# Side-chain requirements for a nanobody against a bacterial plasmid stabilization system protein

A protein surface that mixes hydrophobic and charged side chains sets a binder two tasks: to cover the nonpolar groups closely, and to leave the charges either solvated or paired. The site considered here, on a bacterial plasmid stabilization system protein, is such a surface. It is largely helical, with an adjoining stretch of strand, and carries leucine, isoleucine and aromatic residues among lysines and acidic groups.

Target sequence: MLNLTFHPDLSQEIKSSYDWYQLQAKGLGDDFIKELEPAFKTILALPRTWPKFGANHHRFLLSRFPFSVIYQVHSDNLYVIAIMHNSKNPGYWLKRG

Starting nanobody (VHH): EVQLVESGGGLVRAGGSLRLSCAASLRPVEFYLSTMGWFRQDPGKEREFVAAIIILVDVTSYPDSVKGRFTISKDNARNAVYLQMNNLKPEDTAVYYCAVSLDFSTRIEAYKYWGQGTQVTVSS

Residues are numbered sequentially along each chain, without an antibody numbering scheme. All structures and effects described here are computational predictions, and binding has not been measured. Each variant is made from, and compared with, the parent sequence, meaning the best design at that point. Mutations always refer to the nanobody.

## 1. E30K/V57I

This pair of mutations is predicted to be deleterious and is not retained. In CDR1, Lys30 lies against target Lys15 as glutamate does, but brings a like charge. In CDR2, Ile57 keeps the contacts of valine with target Leu4, Phe6 and Phe40. Elsewhere, binder Arg27 loses its salt bridge to target Asp19, and binder Ile54 leaves target Phe6. Either charge repulsion or added bulk could be responsible.

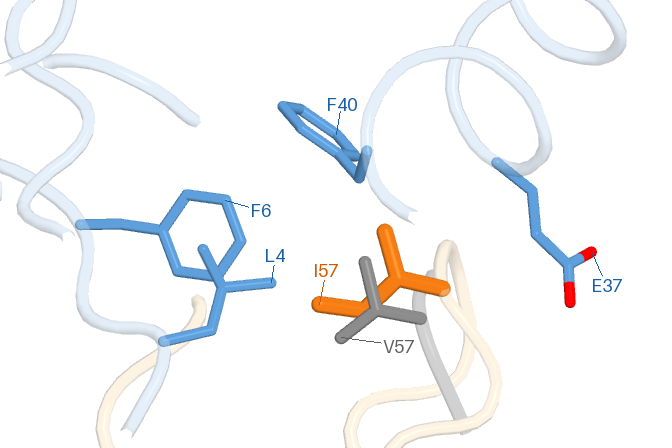
V57I beside target Leu4, Phe6, Glu37 and Phe40, with the old side chain in gray, the new one in orange and target residues in blue. Here and below, any dashes link polar atoms that lie close in one sampled model; some don't hold up in repeat predictions, and the text doesn't count them.

## 2. L56R

The prediction for L56R is deleterious, so leucine stays. Leu56 in CDR2 rests on target Phe40, whereas arginine lies against target Phe6. Binder Tyr32 gains contact with target Leu36, but binder Ile54 loses Phe6, and the backbone hydrogen bond from binder Leu102 to target Ser11 disappears. A charged group is probably poorly accommodated among these nonpolar residues.

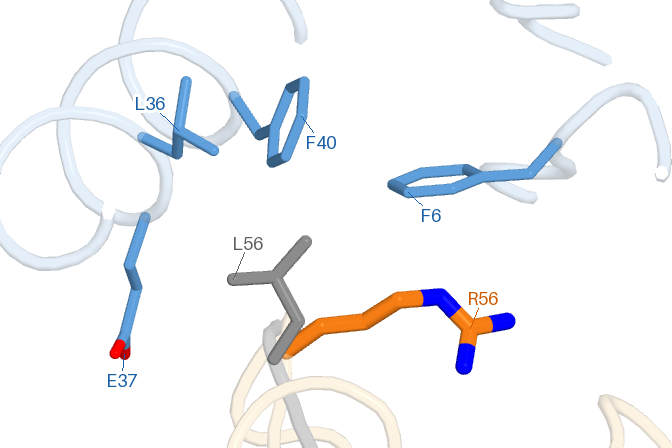
L56R with target Phe6, Leu36, Glu37 and Phe40.

## 3. D103G

D103G is predicted to be neutral, leaving the parent sequence unchanged. Asp103 in CDR3 only grazes target Pro8 and Ser11, and glycine retains a marginal contact with Ser11. The carboxylate appears to contribute little at the interface.

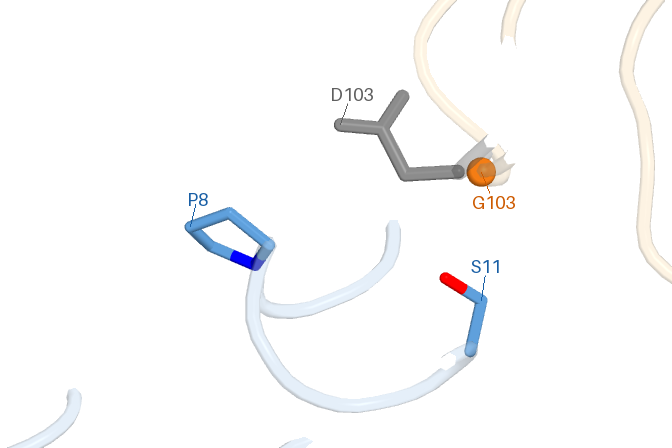
D103G near target Pro8 and Ser11.

## 4. L56W

Tryptophan at position 56 is predicted to be deleterious and is set aside. Where leucine meets target Phe40, the indole also reaches target Phe6, Ile14 and Leu36. The contacts alone do not explain the result, although a large, rigid ring may touch more of a surface while fitting it less comfortably.

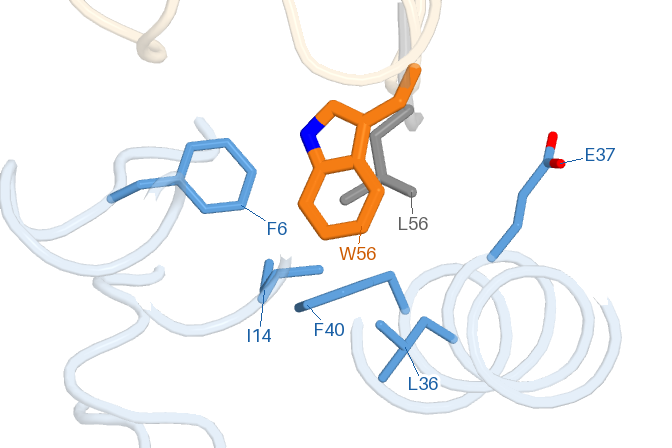
L56W among target Phe6, Ile14, Leu36, Glu37 and Phe40.

## 5. I54L

A deleterious effect is predicted for I54L, and isoleucine is kept. Both isomers contact target Phe6 from CDR2, so there is no evident loss to account for the difference. The position may prefer the shape of a β-branched side chain.

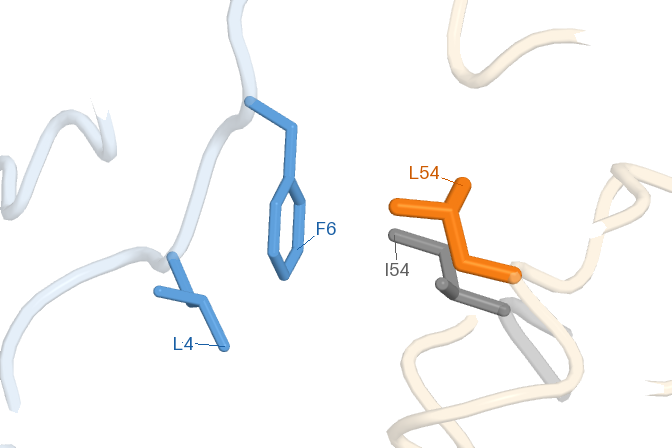
I54L beside target Leu4 and Phe6.

## 6. R27K

R27K is neutral in the prediction and is not adopted. Arg27 in CDR1 forms a salt bridge with target Asp19 but also sits near the positive charge of target Lys15. Lysine makes no persistent contact with the target. An attraction and a repulsion are thus removed together and may cancel, or both may simply be weak.

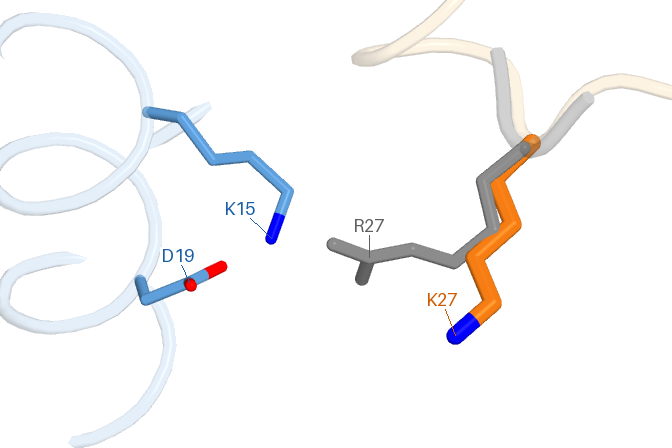
R27K with target Lys15 and Asp19.

## 7. V59F

V59F is predicted to be beneficial, and this variant becomes the parent sequence. Val59 in CDR2 has no stable contact, whereas phenylalanine reaches target Asn3 and Leu4 on the strand and target Leu44 on a helix. Binder Asp58 also gains a salt bridge to target Lys41. Covering this additional, largely nonpolar surface, together with the new ion pair, apparently outweighs the separation of binder Arg27 from target Asp19 and of binder Leu56 from target Phe40.

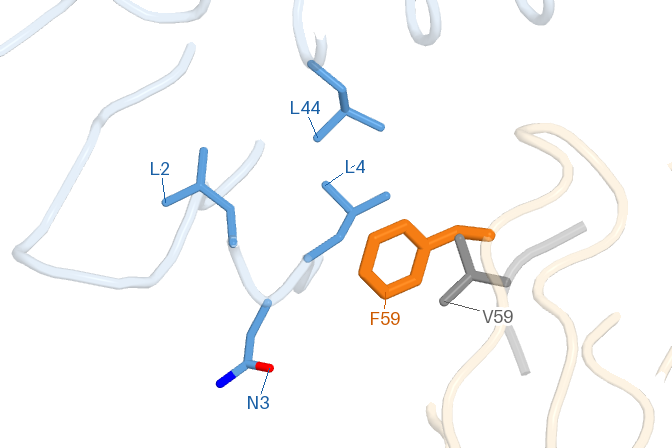
V59F with target Leu2, Asn3, Leu4 and Leu44.

## 8. V57Q

Glutamine at position 57 is predicted to be strongly deleterious and is discarded. It preserves the contacts of valine with target Leu4 and Phe6 but loses target Phe40. Its neighbours are disturbed as well: binder Ile54 leaves Phe6, binder Leu56 leaves target Leu36, and the salt bridge from binder Asp58 to target Lys41 breaks. A longer side chain ending in a polar amide plausibly prevents CDR2 from settling on this hydrophobic patch.

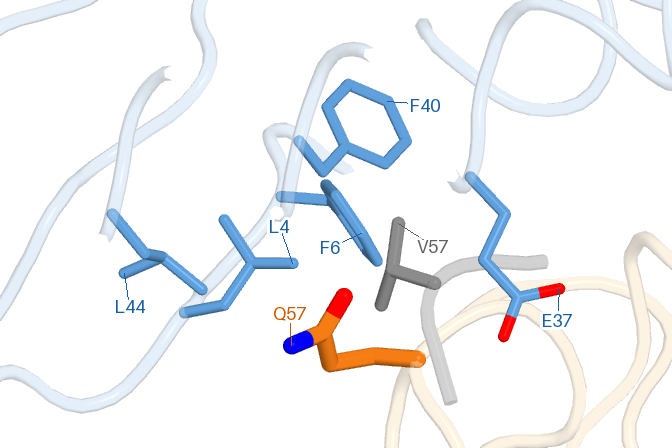
V57Q among target Leu4, Phe6, Glu37, Phe40 and Leu44.

## 9. I54Y/F59N

Together, I54Y and F59N have a strongly deleterious predicted effect, and the parent sequence stands. Tyr54 still meets target Phe6, but Asn59 only brushes target Leu4, giving up the packing of phenylalanine against target Asn3, Leu4 and Leu44. Binder Leu56 regains target Phe40, while binder Val29 loses target Lys15 and binder Asp58 loses its salt bridge. Removal of the ring at 59 is a likely cause, although a cost from the bulkier residue at 54 cannot be separated from it.

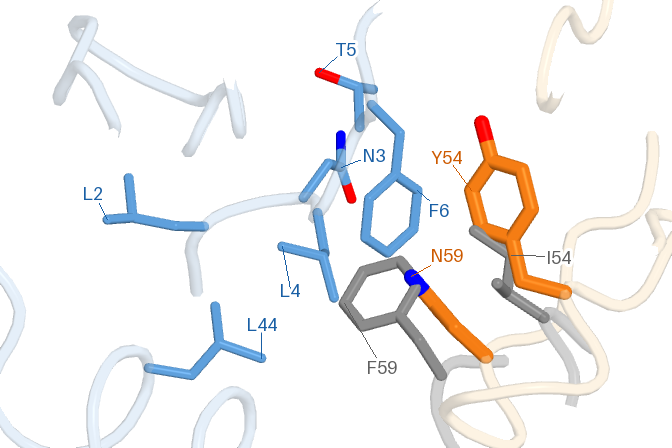
I54Y/F59N with target Leu2, Asn3, Leu4, Thr5, Phe6 and Leu44.

## 10. Y32L/F104Y

The Y32L/F104Y variant is predicted to be markedly deleterious, and neither mutation is kept. Tyr32 in CDR1 packs against target Ile33, which leucine scarcely reaches. In CDR3, Tyr104 retains the contacts of phenylalanine with target Phe6, Leu10 and Ser11 but loses target Ile14. The penalty could reflect a hydroxyl group in nonpolar surroundings, looser packing at 32, or both.

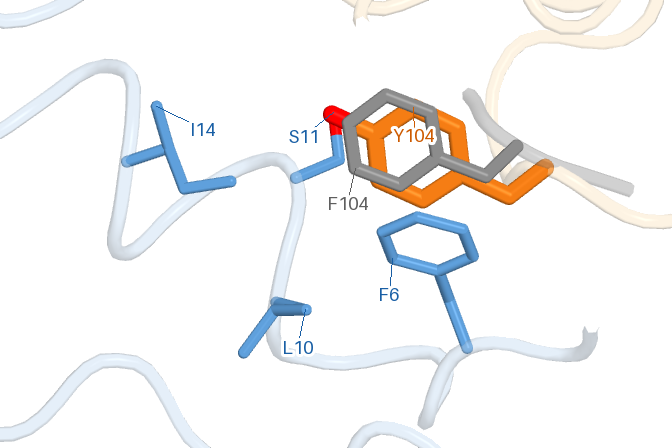
F104Y beside target Phe6, Leu10, Ser11 and Ile14.

## 11. Y32R/F104L

At the same positions, Y32R/F104L is predicted to be beneficial, and both mutations enter the parent sequence. Arg32 maintains the packing against target Ile33, presumably through its aliphatic segment. Leu104 contacts target Phe6 and Ser11 but no longer target Leu10 or Ile14. Binder Leu56 also gains target Ile33, and binder Val57 loses target Leu4. These changes offer no clear reason for the improvement, and neither mutation can be credited alone.

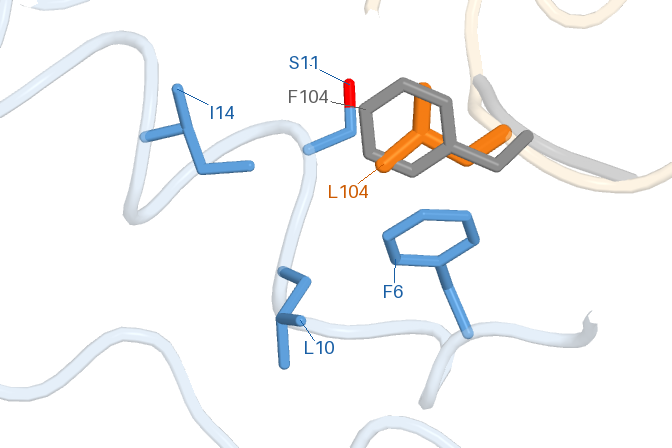
F104L beside target Phe6, Leu10, Ser11 and Ile14.

## 12. V57A

The predicted effect of V57A is beneficial, and alanine is carried forward. In the parent sequence, Val57 touches target Phe6, Leu36 and Phe40, whereas alanine touches only Phe40. Binder Leu56 shifts from target Ile33 to Phe40, and binder Asp58 now packs against target Lys41. A smaller residue may let the surrounding loop seat better, an interpretation consistent with the poorer variants containing isoleucine or glutamine here.

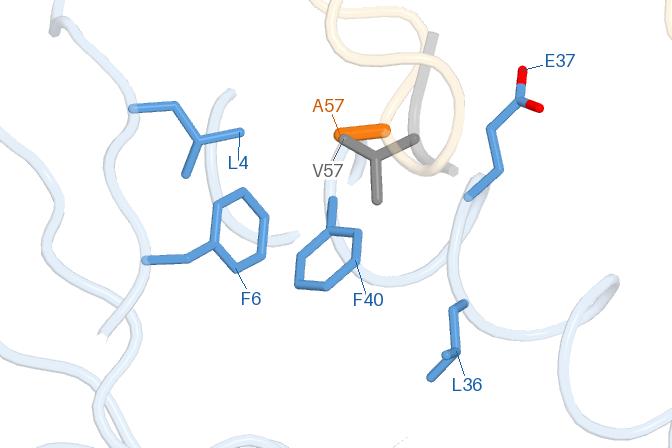
V57A among target Leu4, Phe6, Leu36, Glu37 and Phe40.

## 13. L33M/L104F

This combination is predicted to be neutral, so both leucines remain. Met33 in CDR1 adds target Ser11 to the contacts of leucine with target Ile14 and Lys15. Phe104 recovers target Leu10 and Ile14, while binder Val29 loses Lys15. Unless the mutations offset each other, position 104 appears to accept either leucine or phenylalanine.

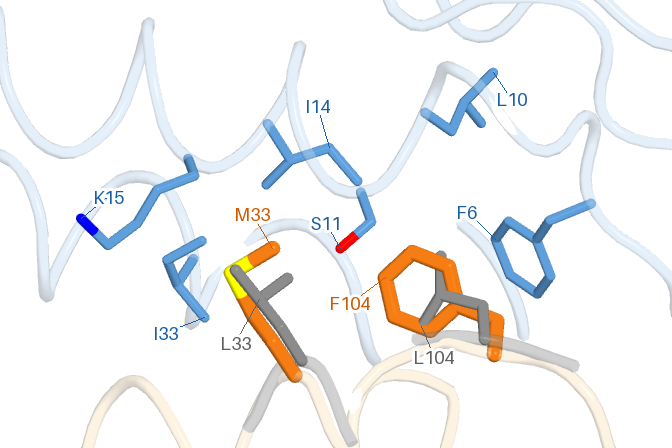
L33M/L104F with target Phe6, Leu10, Ser11, Ile14, Lys15 and Ile33.

## 14. V29I

Little change is predicted for V29I, and valine is retained. Val29 in CDR1 lies against target Lys15 and Tyr18, and isoleucine additionally reaches target Ile33. There seems to be room for the extra carbon, but no appreciable reward for it.

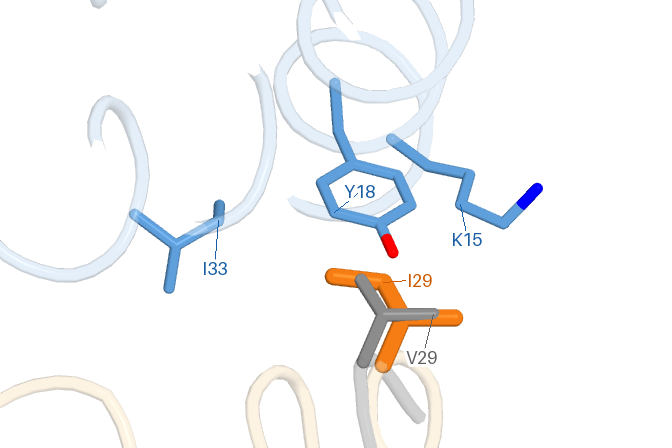
V29I near target Lys15, Tyr18 and Ile33.

## 15. R107A

R107A is predicted to be neutral and is not taken forward. Neither arginine nor alanine at this CDR3 position engages the target consistently, which probably explains why removing a long, charged side chain matters so little.

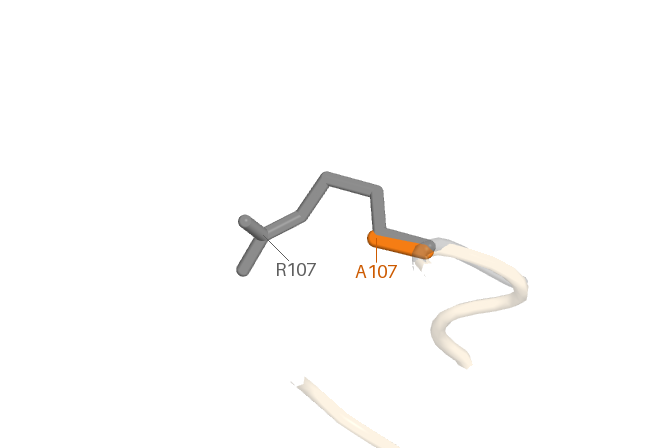
R107A, with no target residue near enough to be drawn.

## 16. I55R/D103S

For I55R/D103S the prediction is strongly deleterious, and the parent sequence is unchanged. Ile55 in CDR2 lightly touches target Glu37, and arginine makes no lasting contact despite its complementary charge. Ser103, like aspartate, only skims target Ser11. Such small differences do not explain so large an effect. The earlier tolerance of glycine at 103 points tentatively to I55R, perhaps through a change in the conformation of CDR2.

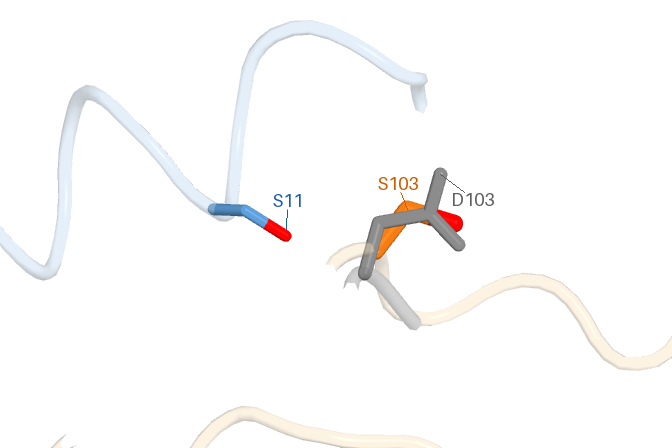
D103S beside target Ser11.

## The resulting design and the preferences of the site

The best design is variant 12, which carries Y32R/V57A/V59F/F104L. It is predicted to be far better than the starting nanobody, and its interface is modelled with confidence.

Final sequence: EVQLVESGGGLVRAGGSLRLSCAASLRPVEFRLSTMGWFRQDPGKEREFVAAIIILADFTSYPDSVKGRFTISKDNARNAVYLQMNNLKPEDTAVYYCAVSLDLSTRIEAYKYWGQGTQVTVSS

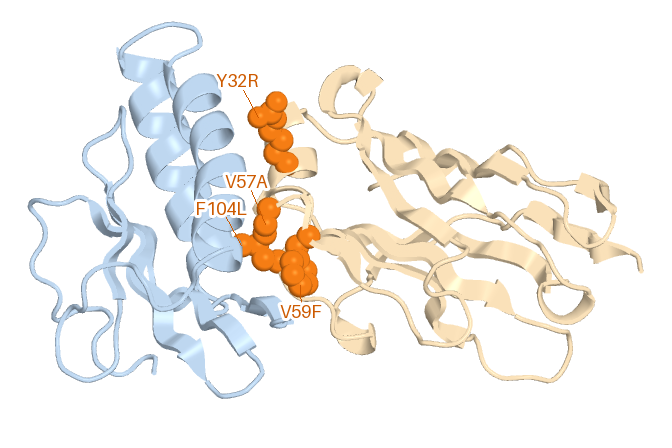
The whole final complex, with the target in pale blue, the binder in pale orange and the side chains that differ from the start as orange spheres.

The predictions favor a closely fitted, mainly hydrophobic CDR2. Binder Ile54 rests on target Phe6, and binder Leu56 on target Leu36 and Phe40. Position 57 does best with a small residue, alanine, against Phe40, and position 59 with a phenylalanine spanning target Asn3, Leu4 and Leu44. Salt bridges accompany this patch, from binder Asp58 to target Lys41 and from framework Lys74 to target Glu37. Asp58 also lies near the like charge of Glu37, and neither binder residue is tested by mutation.

In the other loops, the favored design places binder Val29 against target Lys15 and Tyr18, and binder Leu33 against target Ile14 and Lys15; similar nonpolar residues appear to be tolerated at both. Position 32 seems to need enough length to reach target Ile33, while position 104 suits leucine or phenylalanine against target Phe6 and Ser11, although both inferences rest on paired mutations. The single changes at binder positions 27, 103 and 107 make little difference.

The predictions disfavor leucine at 54, arginine or tryptophan at 56, and glutamine at 57. The pairs E30K/V57I, I54Y/F59N, Y32L/F104Y and I55R/D103S are also best avoided. Overall, added bulk is favored where it reaches new nonpolar surface, as at 59, but not where CDR2 already lies against the target.